# Editing a helical minibinder against a PepSY-like protein from Cytophagales

The target was a putative beta-lactamase-inhibitor-like PepSY-like domain-containing protein from Cytophagales, with this sequence: MKTILVALAMVLAISQGNAQKISTKDVPVNIKSSLEKNYAVRDVDWSKEGANYEASFEQKGTEISVVLDGTGSILEIEREIKKSELPSAIHDLLKKDYVAFEIEETAKIESKGEITYEVEVEKGKQNFDLIFDVNGKLLKKLSKEDEEKE

The starting design was a 73-residue minibinder with three helices: MDPLVRFILSELNILNAIIRKLRRAYKMAVKSGDKDEAARLWAIIKFFRAIRRGLTAFGAKYDPDFEEYLDAQ

In silico complex, binder last:
């Protein structure tokens, strides 16, 4: 008898919705300056979640999201990627464990020196957001139900 | 490159950008607990994904190298 603890799912259940869209005027100057140091940006969509700010923008046809803390330090970068850019270990896992699912979205996440990949997969009404490490280990799984009667 | 293929690739780039922004708004609605907005955004995302799938399938049928062109962008 093997008991394997799935502690990873616990983090996903804690999410309390506190993110809200904010005007660029309401973003502190130090945070805007920090973003501009790293990216040549236009038309940035800002949101705030707790003490953190999130910038979403497009650069050279690629969607990028950056999370900054209140000091302007970059905590996370999420960049849209092509399916072919996923490590083969992730493709292998998806073929094995998510038979007949289609890959709908893929992104590369860089956070505090760690690289992870977000992959959205869908089969009929089943939809999951999956986060993997570079070796294909599943770190997080979020389920979506898009089925509504009526 | 065939001008039709170039046009389809351009349209797919626009669709991808639209879907990405919709997904961002959807994630925000979920995080904020706005279930009605999240459900509405999800329906819109599914609509645009269906268009993306159809256009991609058309491009792939039209030109055997279409998927390679998608990856090269």
């Amino acid at each position: 008898m093997k008991t394997i603890l799935v502690a990873l799912a616990m983090v996903l259940a804690i999410s309390q919705g506190n993110a809200q869209k904010i005007s660029t005027k309401d973003v502190p100057v130090n945070i805007k300056s920090s973003l501009e140091k790293n990216y040549a940006v236009r038309d940035v969509d800002w949101s705030k979640e707790g003490a953190n700010y999130e910038a979403s923008f497009e650069q050279k046809g690629t969607e990028i999201s950056v999370v900054l803390d209140g000091t302007g330090s970059i905590l996370e970068i999420e960049r849209e990627i092509k399916k072919s850019e996923l490590p083969s270990a992730i493709h292998d896992l998806l073929k094995k464990d998510y038979v007949a699912f289609e890959i709908e979205e893929t992104a590369k996440i860089e956070s505090k020196g760690e690289i992870t990949y977000e992959v959205e997969v869908e089969k009929g009404k089943q939809n999951f957001d999956l986060i993997f490490d570079v070796n294909g280990k599943l770190l997080k799984k979020l389920s979506k139900e898009d089925e509504e009667k009526e | 490159m065939d001008p039709l293929v170039r046009f389809i690739l351009s349209e797919l780039n626009i669709l991808n950008a639209i879907i990405r922004k919709l997904r961002r708004a959807y994630k925000m609605a979920v995080k904020s607990g706005d279930k009605d907005e999240a459900a509405r955004l999800w329906a819109i995302i599914k609509f645009f994904r269906a268009i993306r799938r159809g256009l991609t399938a058309f491009g792939a049928k039209y030109d055997p190298d279409f998927e390679e062109y998608l990856d090269a962008q």

The site was a stretch of the target's strands and loops rich in glutamate. In the starting model, binder helix 1 reached target E49, E63, E78, E80, E118 and E120, while helix 2 faced target E104, E105, E120 and E122. The end of helix 3 lay by target K82. All structures and binding outcomes here were estimated by computation, and none was measured.

Each variant was made from the running best and compared with it. Residues belong to the binder unless identified as the target's.

## 1. N16L/R49I/L70P

N16L/R49I/L70P came out far behind the starting design in the prediction, with no reliable placement on the target. In helix 2, R49 had formed salt bridges with target E104, E105, E120 and E122, which isoleucine cannot make. N16 had no stable partner and L70 only grazed target K82, though proline could have disturbed helix 3. The edits' effects could not be separated.

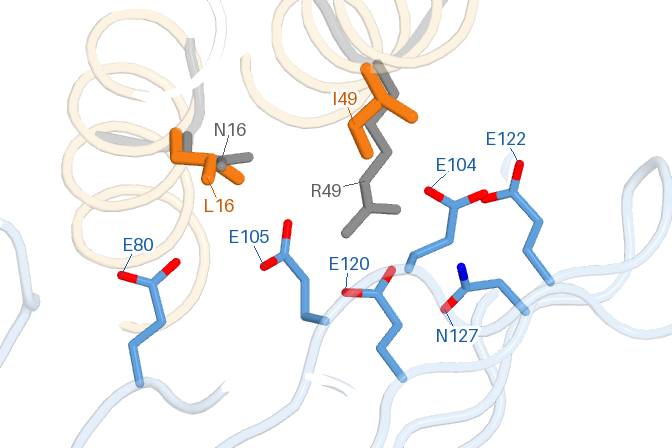
R49I and N16L, laid onto the earlier pose near target E104, E105, E120 and E122, with old side chains gray, new ones orange and target residues blue. Here and below, any dashes link polar atoms that lie close in one sampled model; the text counts only contacts that most of the models share.

## 2. K21R/Y26V/R52I

K21R/Y26V/R52I fell behind in the prediction, and its pose was uncertain. K21 had paired with target E63, and arginine kept that charge. Valine, however, removed the ring that had rested against target K144. Isoleucine could replace neither R52's salt bridges to target E104 and E105 nor its hydrogen bond to the E104 backbone. Either loss may have contributed.

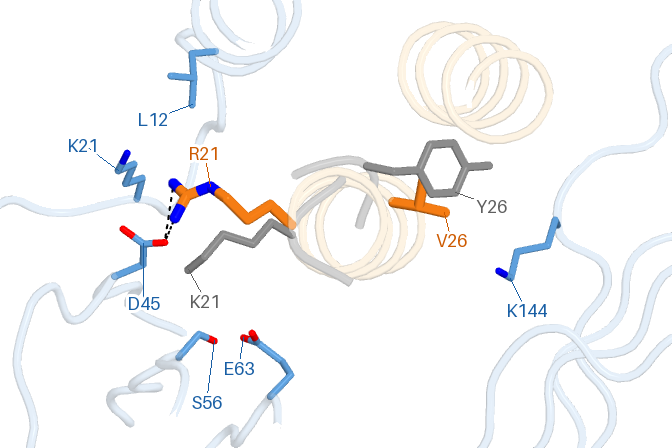
K21R and Y26V with target D45, S56, E63 and K144.

## 3. V30S/R49K/R52H

The prediction put V30S/R49K/R52H behind, in a shifted pose. K49 kept the salt bridges to target E104, E120 and E122 but missed E105. H52, shorter and mostly uncharged, held no stable contact, and R53 also let go of target E104. S30 merely brushed target E147. A weaker hold on target E104 and E105 was a plausible cause, and new packing near the target's N-terminus apparently did not compensate.

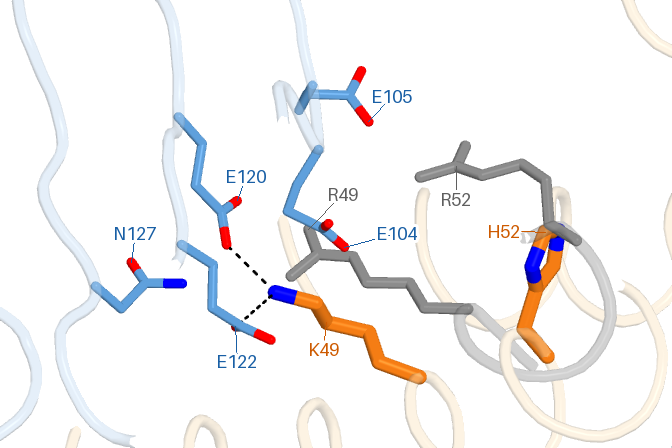
R49K and R52H with target E104, E105, E120 and E122.

## 4. R24P/R53A

R24P/R53A came out behind, and the model could not place it confidently. R24 had only skimmed target E54, S56 and S65, but proline in the middle of helix 1 would be expected to break its backbone hydrogen bonding. Alanine removed R53's salt bridge to target E104. Helix distortion, lost charge or both could have been responsible.

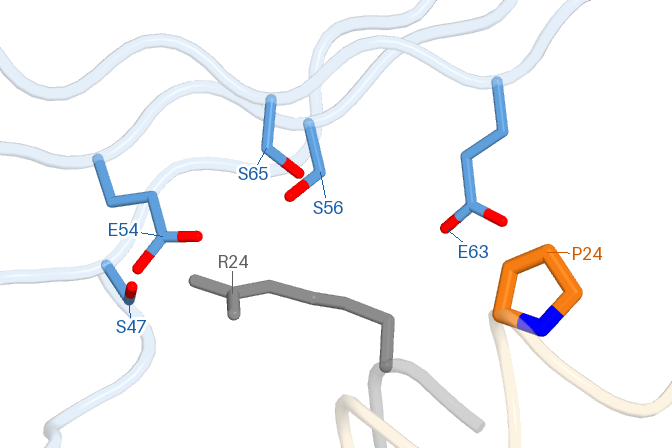
R24P with target E54, S56, E63 and S65.

## 5. R23E/R53Y

R23E/R53Y also trailed in the prediction, without a dependable pose. In helix 1, R23 had lain against target E105 and paired with target E118, E120 and D129. Glutamate at that position would probably be repelled by this acidic cluster. Tyrosine at 53 also gave up the salt bridge to target E104, so the charge reversal was not tested alone.

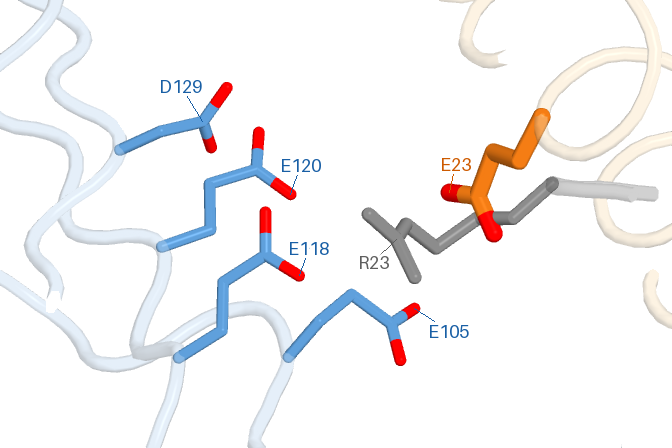
R23E with target E105, E118, E120 and D129.

## 6. R52E/D71M

With R52E/D71M, the design came out behind in the prediction and the pose moved. E52 made no lasting contact where arginine had engaged target E104 and E105, as might be expected between like charges. M71 lost the backbone hydrogen bond to target K82, as did nearby Q73, and R20 came away from target E80. The starting design remained the running best.

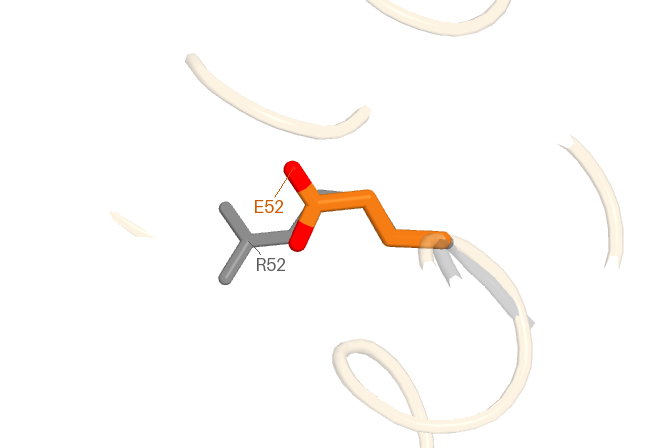
R52E, with the old binder laid onto the new pose and no target residue close enough to be drawn.

## 7. A25D/K46R

A25D/K46R came out ahead in the prediction and became the running best. Neither original residue had a stable contact. In the shifted pose, R46 in helix 2 donated a hydrogen bond to the backbone of target G124, R23 formed a salt bridge with target E105, and R24 settled against target D45 and F57. D25 sat close to target D45, a seemingly unfavorable pairing. The gain may have come from the overall reseating, and both edits were carried forward.

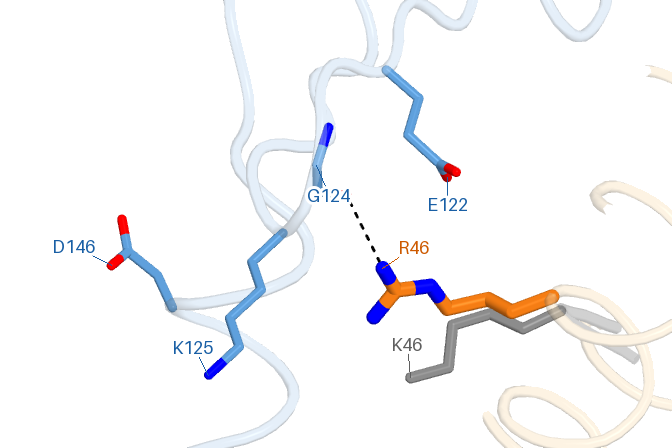
K46R with target E122, G124, K125 and D146.

## 8. M28V

M28V came out about level in the prediction and was not kept. Methionine had nestled against target A19, Q20, K21 and S47, which the shorter valine only grazed. Meanwhile, target K21 formed a salt bridge with binder D25 but also approached the like charge of binder K21. Either these changes offset each other or methionine's packing mattered little.

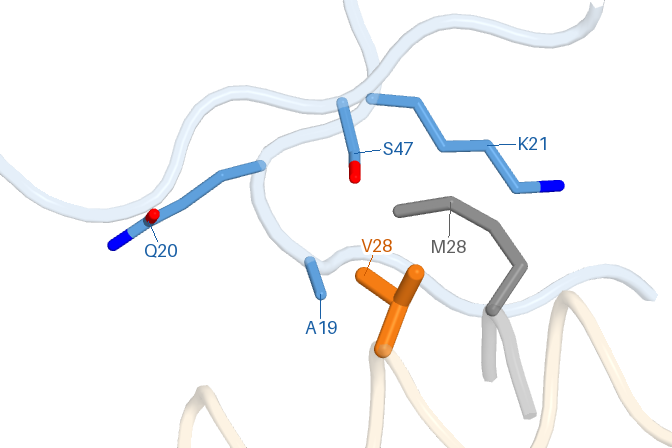
M28V with target A19, Q20, K21 and S47.

## 9. R24H/K27H/R49E

The prediction placed R24H/K27H/R49E far behind and gave it no trustworthy pose. R24 had formed salt bridges with target D45 and E63, and K27 with target E78. Histidine has less reach and usually no charge. E49 also put an acid where target E104, E105, E120 and E122 had gathered. Together, the edits probably spoiled the charge match along both helices.

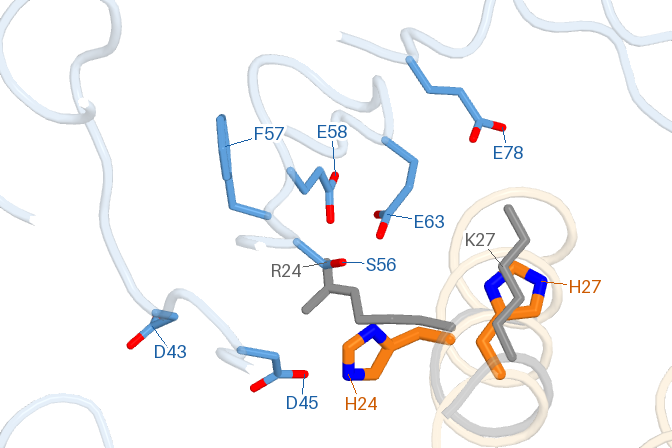
R24H and K27H, laid onto the earlier pose near target D45, S56, F57, E63 and E78.

## 10. K31N/W42K

K31N/W42K finished behind the running best in the prediction. Near the end of helix 1, K31 had paired with target E54 and made backbone hydrogen bonds with target G17 and N18. N31 kept only the packing against target A19. In helix 2, K42 traded tryptophan's contacts with target N127 and K144 for a salt bridge to target E148. K27 also lost target E78, so the new ion pair seemed insufficient to cover the losses.

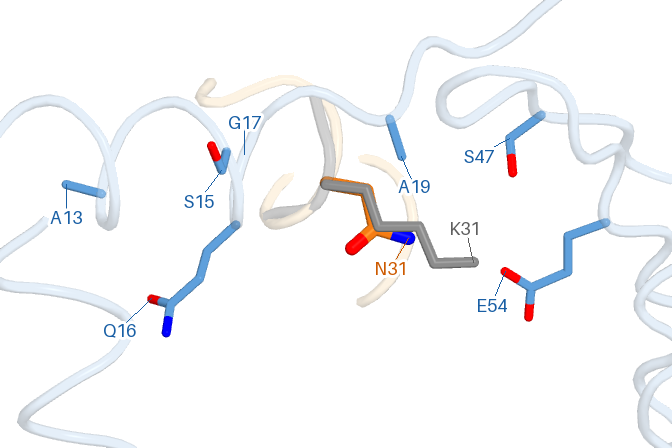
K31N with target S15, G17, A19 and E54.

## 11. R46K

Restoring lysine with R46K made little difference to the prediction, and arginine stayed. The hydrogen bond to the target G124 backbone disappeared, leaving K46 just within reach of target E122. That bond alone was therefore unlikely to explain the gain in variant 7.

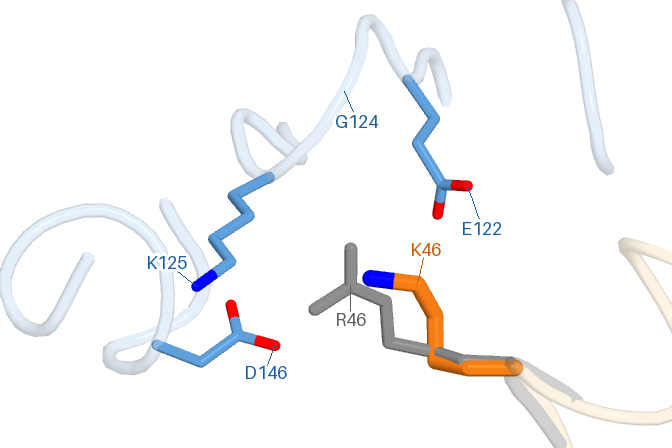
R46K with target E122, G124, K125 and D146.

## 12. R46V/R49E/L70M

R46V/R49E/L70M came out far behind, with no settled pose in the prediction. Valine could not make R46's hydrogen bond to target G124, and L70M altered a residue that had scarcely met target K82. R49E, shared with variant 9, was the likeliest culprit because it pointed a negative charge at the target's glutamates, although it was never isolated.

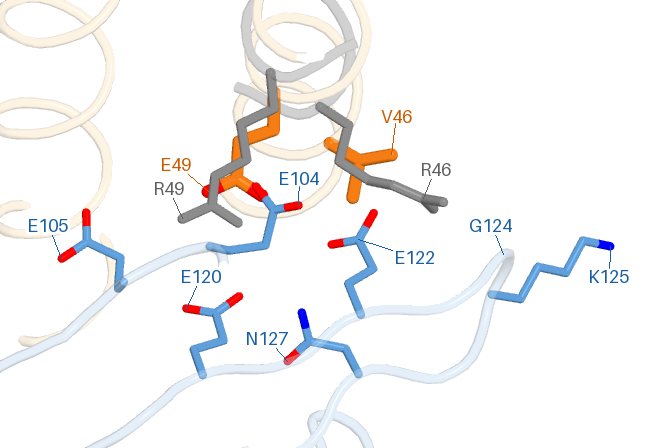
R49E and R46V with target E104, E105, E120, E122 and G124.

## 13. G33Q/D71F

G33Q/D71F lost ground in the prediction. Q33, in the loop after helix 1, gave up glycine's faint contact with target G17. F71 found no partner where aspartate had hydrogen-bonded to target S84 and, through its backbone, to target K82. R23 and R52 lost their salt bridges to target E105, while K27 gained one to target E118. These peripheral edits may have unsettled the center of the interface.

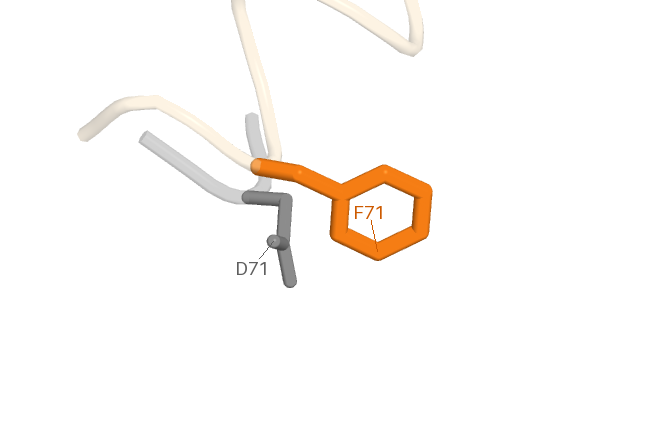
D71F, with the old binder laid onto the new pose and no target residue close enough to be drawn.

## 14. R20H/M28V/W42N

R20H/M28V/W42N moved ahead in the prediction and became the running best, with all its edits retained. H20 replaced arginine's salt bridges to target E58 and E80 with hydrogen bonds. N42 hydrogen-bonded to target N127 and K144, where tryptophan had only packed, and V28 rested on target Q20.

D25 left target D45 and paired with target K21, and R46 settled against target E122 and N127. However, R23 lost its salt bridge to target E105, and R49 lost its own to target E104. M28V had been neutral alone, which hinted at the other edits or the combination as the source of the gain.

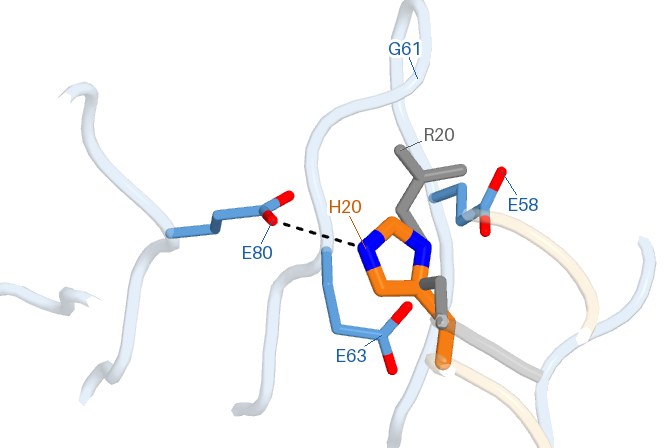
R20H with target E58, G61, E63 and E80.

## 15. N42I

N42I left the prediction essentially unchanged and was not adopted. Isoleucine gave up the hydrogen bonds to target N127 and K144 and leaned on target E148 instead. R49 moved away from the like charge of target K144, and L70 gained a backbone hydrogen bond to target K82. Asparagine's hydrogen bonds thus appeared replaceable.

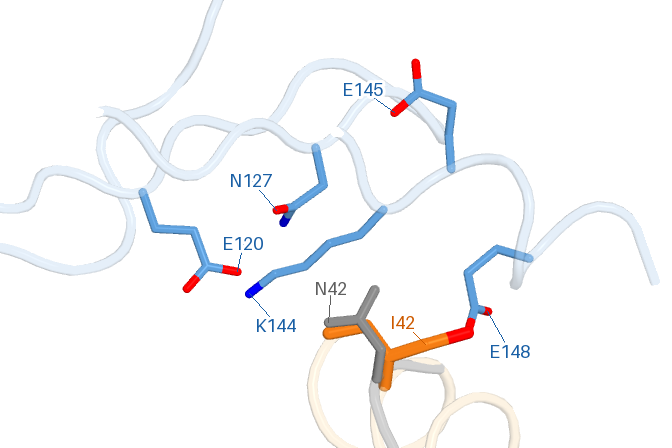
N42I with target N127, K144 and E148.

## 16. R23H

R23H alone put the design far behind in the prediction. Arginine had lain along target E105 and formed a salt bridge with target E120, which histidine hardly reached. The losses spread: R24 left target F57, V28 left target Q20, and R49 lost its salt bridge to target E122. The long, charged side chain at 23 appeared to anchor the wider interface.

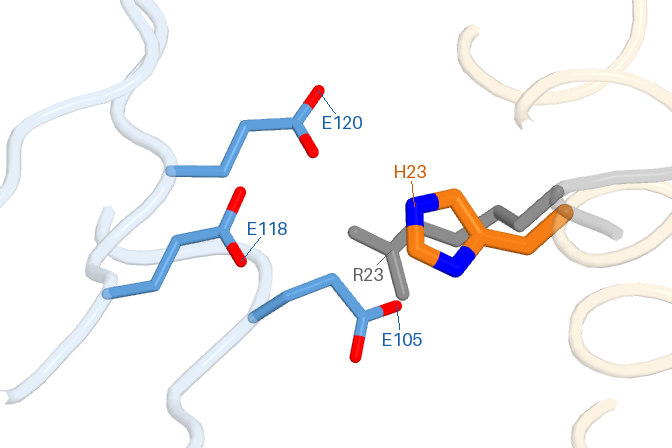
R23H with target E105, E118 and E120.

## 17. A17N/S32Y

A17N/S32Y came out far behind in the prediction, in a shifted pose. N17, like alanine, only brushed target E58. At the end of helix 1, where serine had made light contact, Y32 pressed against target Q20 and hydrogen-bonded to the backbone of target K48 and E49. Elsewhere, H20 lost its hydrogen bond to target E58, and R49 lost its packing on target E120 and salt bridge to target E122. The bulky ring may have gained local contacts by pulling the binder out of position.

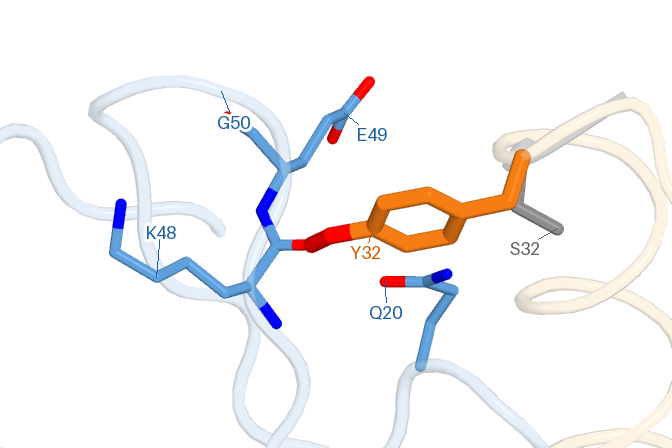
S32Y, with the old binder laid onto the new pose, near target Q20, K48 and E49.

## 18. R49Y

R49Y came out ahead in the prediction and was kept. Tyrosine preserved arginine's packing against target E104, E105 and E120 and hydrogen-bonded to E120. The salt bridges went, but so did a like-charge approach to target K144. R23 now lay near that lysine instead, and the hydrogen bonds of H20 to target E58 and N42 to target K144 were lost. The contacts did not fully explain the gain, but a broad ring with a hydrogen-bond donor may have suited a spot already flanked by binder arginines.

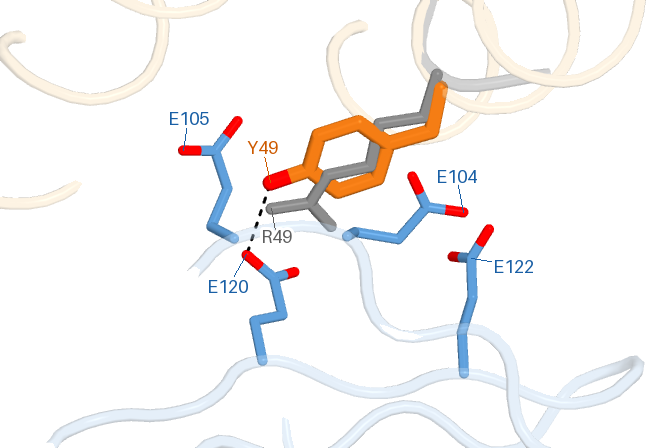
R49Y, with the old binder laid onto the new pose, near target E104, E105, E120 and E122.

## The final design and what the target favors

Variant 18 was the overall best, far ahead of the start in the prediction and with a confidently modelled interface. It carried R20H/A25D/M28V/W42N/K46R/R49Y: MDPLVRFILSELNILNAIIHKLRRDYKVAVKSGDKDEAARLNAIIRFFYAIRRGLTAFGAKYDPDFEEYLDAQ

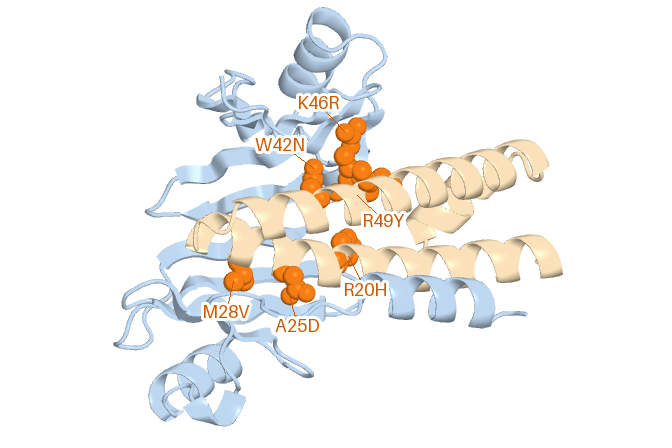
The whole final complex, with the target pale blue, the binder pale orange and side chains that differ from the start as orange spheres.

The predictions favored long, positive side chains facing the target's acidic strands. The clearest case was R23, paired with target E120, where histidine alone caused a large setback. On helix 1 of the final model, R24 also paired with target D45 and E63, K27 with target E78, and K31 with target E54. On helix 2, R52 engaged target E104 and E105, and R53 engaged target E104 and E122. Replacing any of these other basic residues accompanied a decline, though always alongside other edits.

Positive charge was not favored everywhere. Tyrosine at 49, lying across target E104, E105 and E120, outperformed arginine in the prediction. Histidine at 20 and aspartate at 25, the latter paired with target K21, arrived in improved combinations. There was some latitude in earlier backgrounds: position 28 accepted methionine or valine, 42 asparagine or isoleucine, and 46 arginine or lysine.

On the weaker evidence of combined edits, the predictions favored avoiding acids at 23, 49 and 52, proline in the helices, a bulky residue at 32, and hydrophobic replacements for D71. Across the variants, they favored keeping both main helices seated on the target's glutamates over gaining contacts at the edge.